# Mutations in a nanobody against a bacterial pyridoxamine 5'-phosphate oxidase domain protein

The starting design was a 113-residue nanobody modelled against a bacterial pyridoxamine 5'-phosphate oxidase N-terminal domain-containing protein. All structures and mutation effects were inferred by computation, not measured.

Target: MMNEQVKKILENNLWEAATVCSKGFPNVVPVGFKAVLDDGRLAIGDVFLKQTLENIEANHRIAISAFDPKTTEGYQIKGRADYVTDGPVVEKFKALAEELFHGACTTKGAVIITPEKIVVTTPGPDNKKILPLE

Starting design: QVQLVESGGGLVQPGRSLRLSCAASGYNVSYNVAAWYRQAPGKQRELVASIYLDWLQTYADSVKGRFTISRDNGKNTVYLQMNSLKPEDTAVYYCNVNLGIYWGQGTQVTVSS

This is the structural model for those sequences.
């Protein structure tokens, strides 16, 4: 289960998704087709993901950064990323892309992220604190 | 708490323009998916315009060329510029963010000769 404060920040702010290629070169992209799943995993709809998917296929590593620009409260979620092309998460993102964008963008699948480490990025005394996984 | 406050509606004559605003608090609209919907009396709510990453915009066929969705990330506000208004555009207009999760209360637009 995702900590409620982390969930609030993730649900209400843009995510930056960071991945690395096999040679260690980083890639960072903003993602807006995203969700915090009921079991505490994260999901990203495959909308305009190219290098991110190549990196995930190579090593299954991802970090998600999100913060509230008004309060500076923020978190980094590091974890395992798996790409899936069917199932209810993919169906939900496909339906949303069709409703909102009428084929101008589509999703071929979703990245499912299993959190392994949650780091506080909020400036101040809790900065870099590692939160327990629930 | 997430709040979306729409403003800018009103009564206007056909052919005139209005700009709707959706000011968000508790939710960061920057680069995220945002949309405007409308609902006329006795009709189903319909998508009017949507925006993602500030470069991908989609419009209902009935408003293409007349309406423009945009946002100001610094003001955390989403806009709908409505030009060449027609009586058929009469509706309550709703702002939506977070892929259908957060909705405003709506602002009335009435286009009447």
């Amino acid at each position: 289960m995702m900590n409620e404060q982390v969930k609030k920040i993730l649900e209400n702010n843009l995510w930056e998704a960071a991945t690395v290629c096999s040679k260690g070169f980083p890639n960072v992209v903003p993602v807006g087709f995203k969700a915090v799943l009921d079991d505490g995993r994260l999901a990203i709809g495959d909308v305009f993901l190219k290098q991110t998917l190549e990196n995930i296929e190579a090593n299954h590593r991802i970090a998600i950064s999100a913060f509230d620009p008004k309060t500076t409260e923020g978190y980094q979620i590091k974890g395992r990323a798996d790409y899936v092309t069917d199932g209810p998460v993919v169906e939900k993102f496909k339906a949303l892309a069709e409703e909102l964008f009428h084929g101008a963008c589509t999703t071929k699948g979703a990245v499912i992220i299993t959190p392994e480490k949650i780091v506080v990025t909020t400036p101040g005394p809790d900065n870099k604190k590692i939160l327990p996984l629930e | 708490q997430v709040q979306l406050v729409e403003s800018g509606g009103g009564l206007v004559q056909p052919g005139r323009s209005l700009r709707l605003s959706c000011a968000a608090s508790g939710y960061n609209v920057s680069y995220n998916v945002a949309a405007w919907y409308r609902q006329a009396p006795g009709k189903q709510r319909e998508l009017v315009a949507s925006i993602y990453l500030d470069w991908l915009q989609t419009y209902a066929d009935s408003v293409k060329g007349r309406f423009t969705i945009s946002r100001d990330n610094g003001k955390n506000t989403v806009y709908l510029q409505m030009n060449s208004l027609k009586p058929e555009d009469t509706a309550v207009y709703y702002c939506n963010v977070n892929l259908g999760i957060y909705w405003g209360q709506g602002t009335q637009v009435t286009v009447s000769s």

Numbering runs sequentially along each chain, not by an antibody scheme. CDR1 lay against target N12, N13, L14 and P69, while CDR2 covered a largely hydrophobic surface around target F33, F48, L100 and F101. CDR3 reached target N12, F33 and L96, and framework Y37 hydrogen-bonded to target E99. Each variant was built on the best design so far, called the parent sequence.

## S50Y+L56F

Binder S50 hydrogen-bonded to the backbone of target L100, and binder L56 touched target F48, F101 and C105. The pair yielded a far looser predicted binder. No reliable pose emerged, perhaps because two added rings crowded target F101.

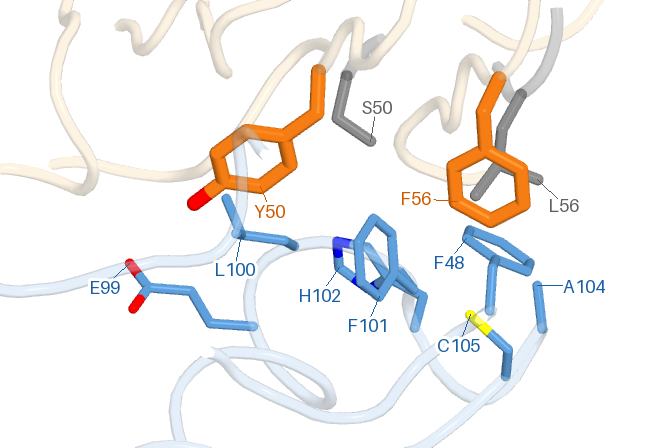
S50Y+L56F near target F48, L100 and F101, with old side chains gray, new ones orange and target residues blue. The close-ups each come from a single predicted structure, whose polar contacts are dashed; a bond that most other predictions lack is treated as absent in the text.

## N98M+L99Y

Binder N98 grazed target E11, and binder L99 rested on target F33 and L96. In a word, the prediction was worse, and by a wide margin. The binder could not be placed confidently; tyrosine may have been too large for the leucine's site.

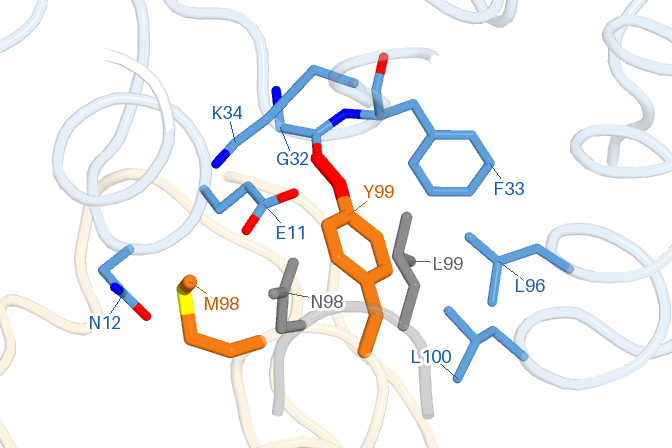
N98M+L99Y near target E11, F33 and L96.

## N32R+L99Y

Binder N32 lay against target L14, and binder L99 against target F33 and L96. Modelling suggested much poorer binding, with no dependable pose. The recurrence of L99Y made it a suspect, though it was never tested alone.

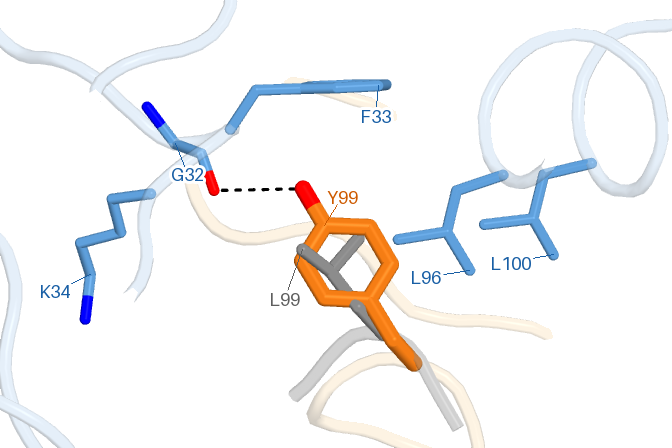
L99Y near target F33, L96 and L100.

## L56Y+N98K

Binder L56 met target F48, F101 and C105, while binder N98 just reached target E11. The short version: likely much worse binding. The pose was uncertain, leaving no evidence that the lysine paired with the nearby glutamate.

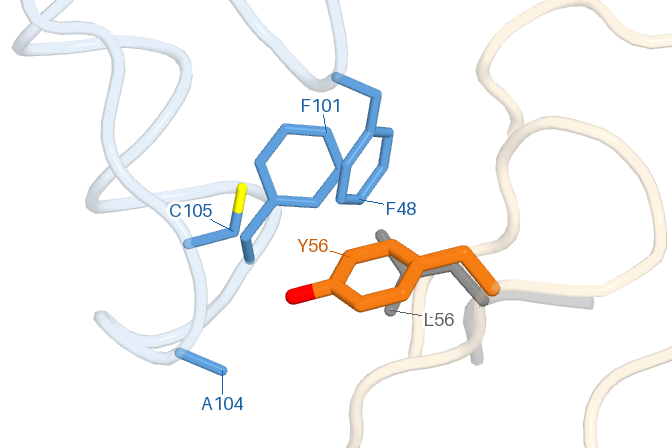
L56Y near target F48, F101 and C105.

## W55L+L56V

Binder W55 and L56 both leaned on target F48, with L56 also touching target F101 and C105. The modelled complex was likely looser than the parent's. V56 kept those partners, but L55 had no lasting contact, so lost tryptophan packing was a plausible cause.

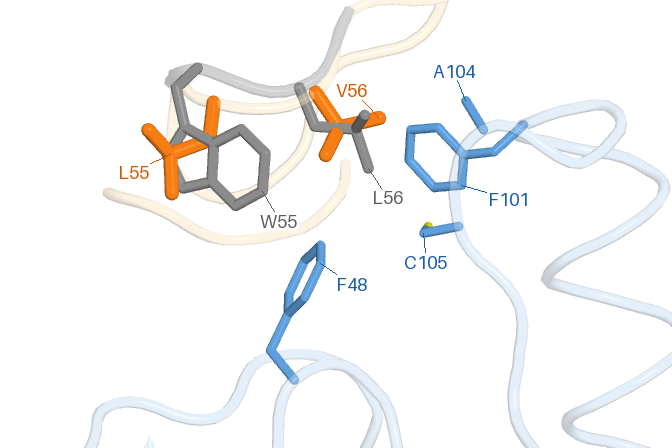
W55L+L56V near target F48, F101 and C105.

## N28Q+I101K

Binder N28 shared a backbone hydrogen bond with target N12 and touched target N13 and P69. Binder I101 had no consistent partner. With these mutations, the complex was predicted to form more readily, and the variant became the parent sequence.

Q28 kept its contacts and added a hydrogen bond to the backbone of target L14, probably thanks to its longer reach. K101 formed a salt bridge with target E11. Either polar link could explain the gain.

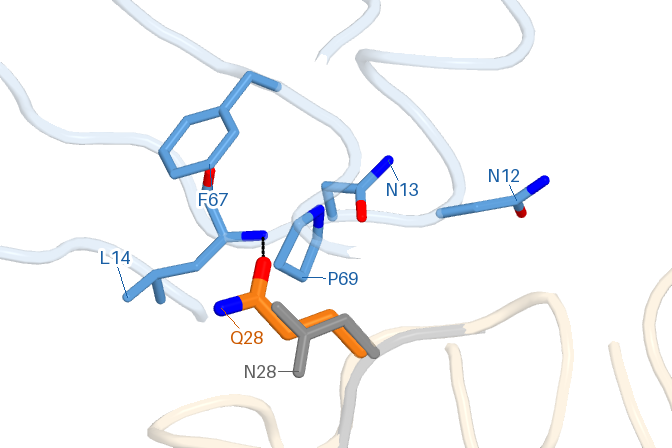
N28Q near target N12, N13, L14 and P69.

## Y27V+L53K

Binder Y27 rested on target N12, and binder L53 now only brushed target P30 and F48. These mutations yielded a looser predicted binder. V27 still met target N12, and K53 grazed target P30. A smaller contact surface or a charge beside nonpolar residues may have been responsible.

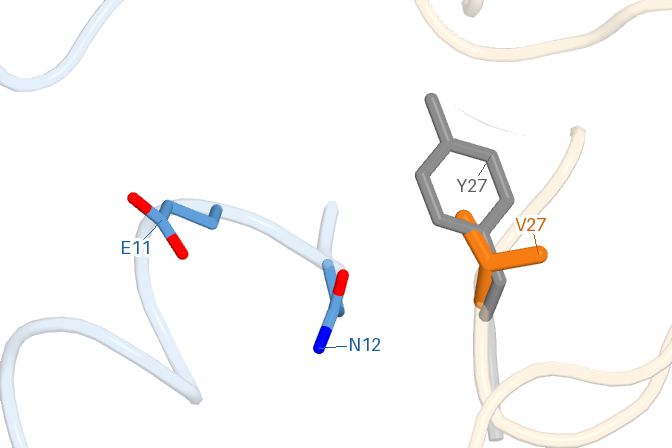
Y27V near target E11 and N12.

## S30V+N32I

Binder S30 skimmed target L14, and binder N32 sat against it. The prediction, summed up: far worse. V30 remained marginal, while I32 left target L14 and scarcely reached target G32. Binder Y52 also lost its hydrogen bond to the target F33 backbone, suggesting that the branched side chains shifted the fit.

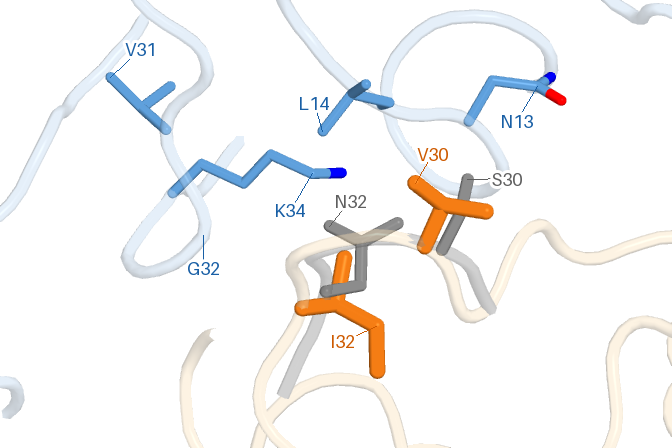
S30V+N32I near target L14, V31 and G32.

## S50A+L56P

Binder S50 hydrogen-bonded to the target L100 backbone, and binder L56 contacted target F48 and F101. The calculation suggested far poorer binding and gave no trustworthy pose. Alanine removed the serine hydroxyl, and proline may have distorted CDR2.

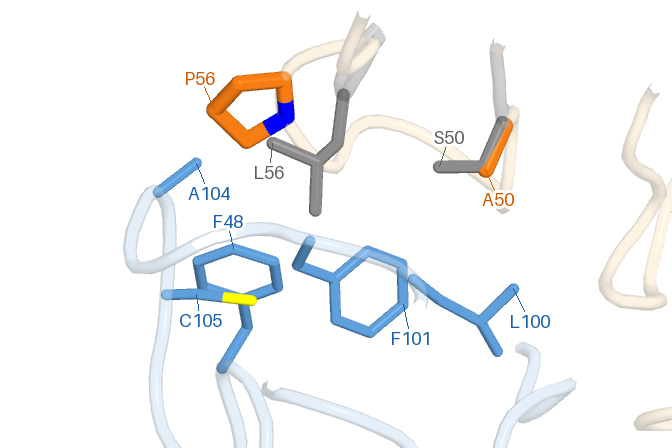
S50A+L56P overlaid on the parent's pose, near target F48, L100 and F101.

## S50E+L56F

This variant again replaced binder S50, beside target L100, and binder L56, beside target F48 and F101. In short, much worse binding was expected. No clear pose emerged; burying a charge or fitting a larger ring may have been costly.

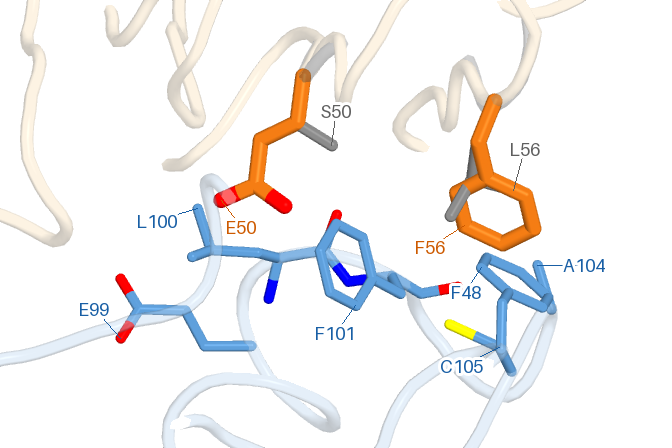
S50E+L56F overlaid on the parent's pose, near target F48, E99, L100 and F101.

## S50A+L99V

Binder S50 held the target L100 backbone, while binder L99 bridged target F33 and L96. The computed complex was likely far looser than the parent's. A50 touched target L100 and F101 without the hydrogen bond, and the shorter V99 reached only target L96. Both losses may have mattered.

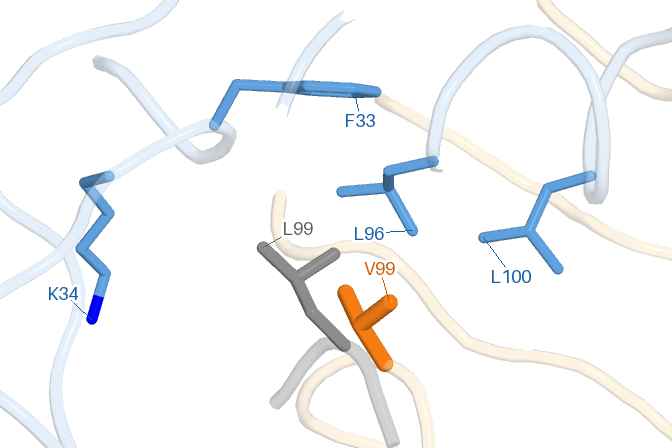
L99V near target F33 and L96.

## N32L+Y52G

Binder N32 touched target L14. Binder Y52 hydrogen-bonded to the backbone of target G32 and F33, and nestled against them and target V47 and F101. The mutated complex was predicted to form far less readily. Its pose was unresolved, though glycine probably left a central cavity.

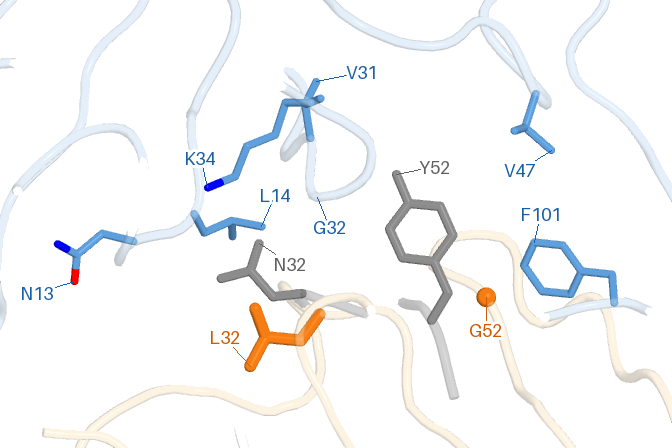
N32L+Y52G near target L14, G32, V47 and F101.

## Y52M+G100L

Binder Y52 sat among target G32, F33, V47 and F101, whereas binder G100 made no stable contact. The pair yielded a far tighter predicted binder, which became the parent sequence.

M52 kept the tyrosine's packing partners without its hydrogen bonds, so those bonds appeared dispensable here. The new binder L100 met the helix carrying target L96, E99 and L100. This added hydrophobic contact was a plausible source of the gain, but neither mutation was isolated.

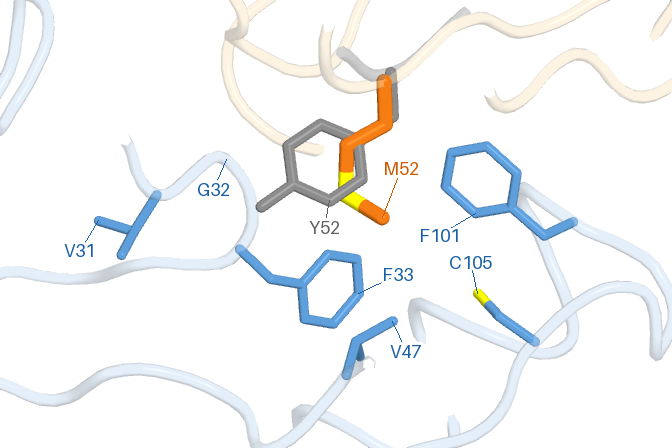
Y52M near target G32, F33, V47 and F101.

## V33Y+N98L

Binder V33 fitted against target F33 and F101, and binder N98 now hydrogen-bonded to target E11. Put briefly, the prediction was much worse, with no credible pose. Tyrosine may have overfilled the valine's space, and leucine's side chain could not hydrogen-bond.

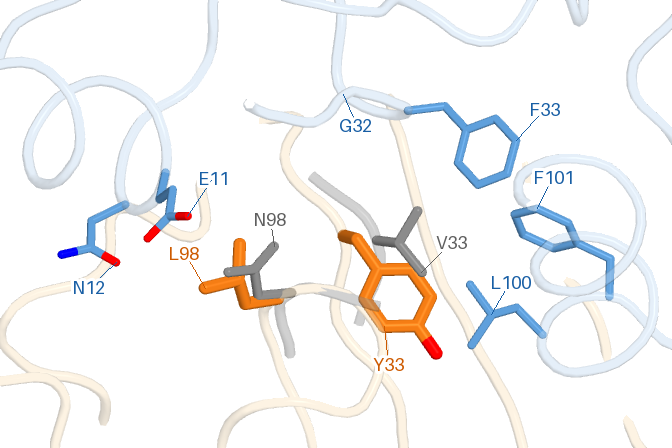
V33Y+N98L near target E11, F33 and F101.

## L53F+T58V

Binder L53 touched target P30, and binder T58 contacted target F101 and hydrogen-bonded to its backbone. Modelling suggested better binding, and this variant became the parent sequence.

F53 spread across target P30, V31 and G32. V58 gave up the hydrogen bond but lay against target F101 and H102. Broader nonpolar packing probably outweighed the lost bond, though each mutation's share was unknown.

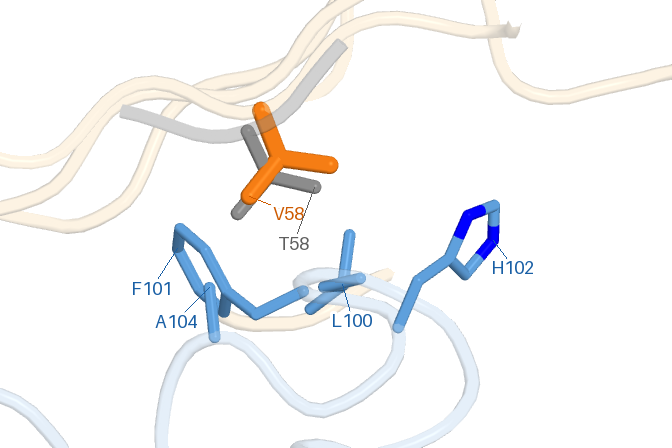
T58V near target F101 and H102.

## G26M+N32F

Binder G26 lightly touched target N12, and binder N32 adjoined target L14. The short version of the prediction: far worse binding. M26 only grazed target K70, and F32 stayed on target L14. Binder Q28, however, lost its hydrogen bonds to target N12 and L14, suggesting that the added bulk displaced CDR1.

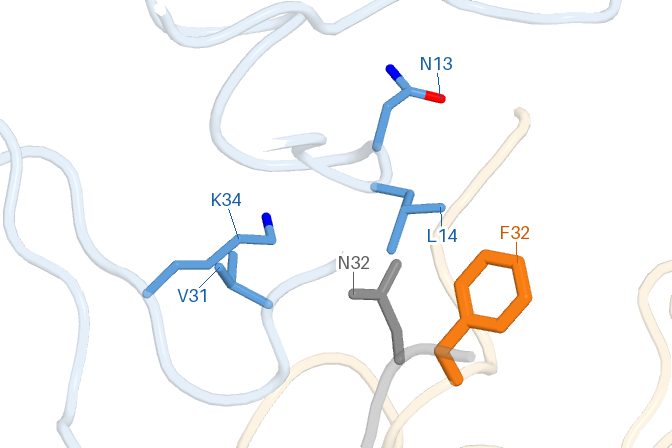
N32F near target N13, L14 and V31.

## M52F+L100T

Binder M52 contacted target G32, F33, F48 and F101, and binder L100 rested on target L96 and L100. The modelled complex was likely much looser than the parent's. F52 kept its partners and added target V47, but neighbouring binder F53 lost target V31 and G32. T100 merely brushed target L96 and E99. Reduced helix packing, a disturbed CDR2 or both may have been responsible.

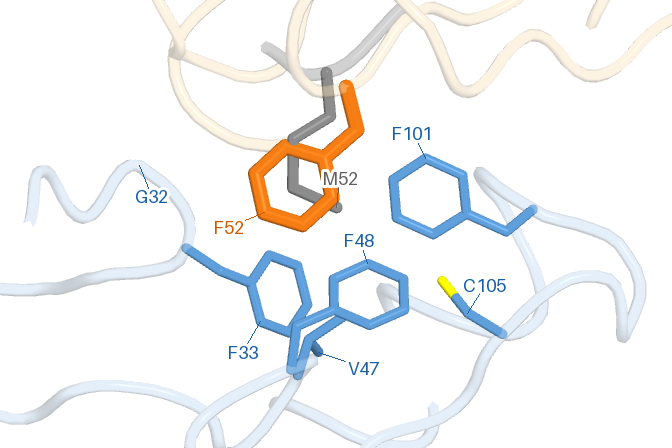
M52F near target G32, F33, V47, F48 and F101.

## The final design and what the target wanted

The best design carried N28Q+Y52M+L53F+T58V+G100L+I101K and was predicted to bind far better than the start.

Final sequence: QVQLVESGGGLVQPGRSLRLSCAASGYQVSYNVAAWYRQAPGKQRELVASIMFDWLQVYADSVKGRFTISRDNGKNTVYLQMNSLKPEDTAVYYCNVNLLKYWGQGTQVTVSS

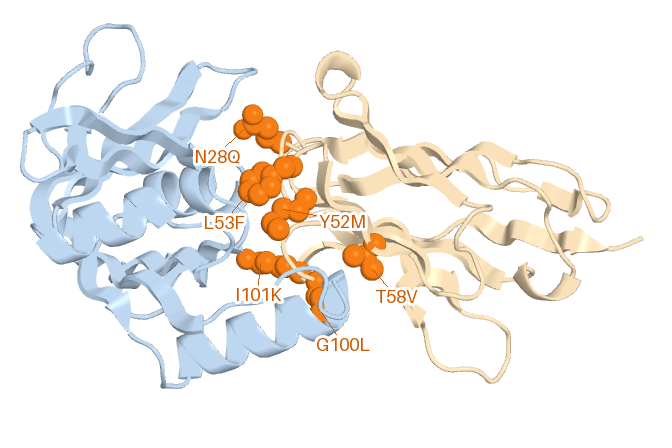
The final complex, with the target pale blue, the binder pale orange and side chains differing from the start as orange spheres.

The predictions favored a hydrophobic core. Binder V33, M52, F53, W55, L56 and V58 covered the surface around target P30, F33, F48 and F101, while leucines at binder 99 and 100 met the target's L96 helix. Polar groups were favored around it: binder Q28 and S50 for the target backbone, K101 for target E11, and the unvaried Y37 and Y102 for target E99 and N12.

Because mutations came in pairs, the warnings for single positions are tentative. On the binder, the predictions disfavored replacing N32, S50 or N98, putting aromatic rings at 33, 56 or 99, and shrinking W55, L99 or L100. Variants with glycine or phenylalanine at 52, or lysine at 53, also fell behind.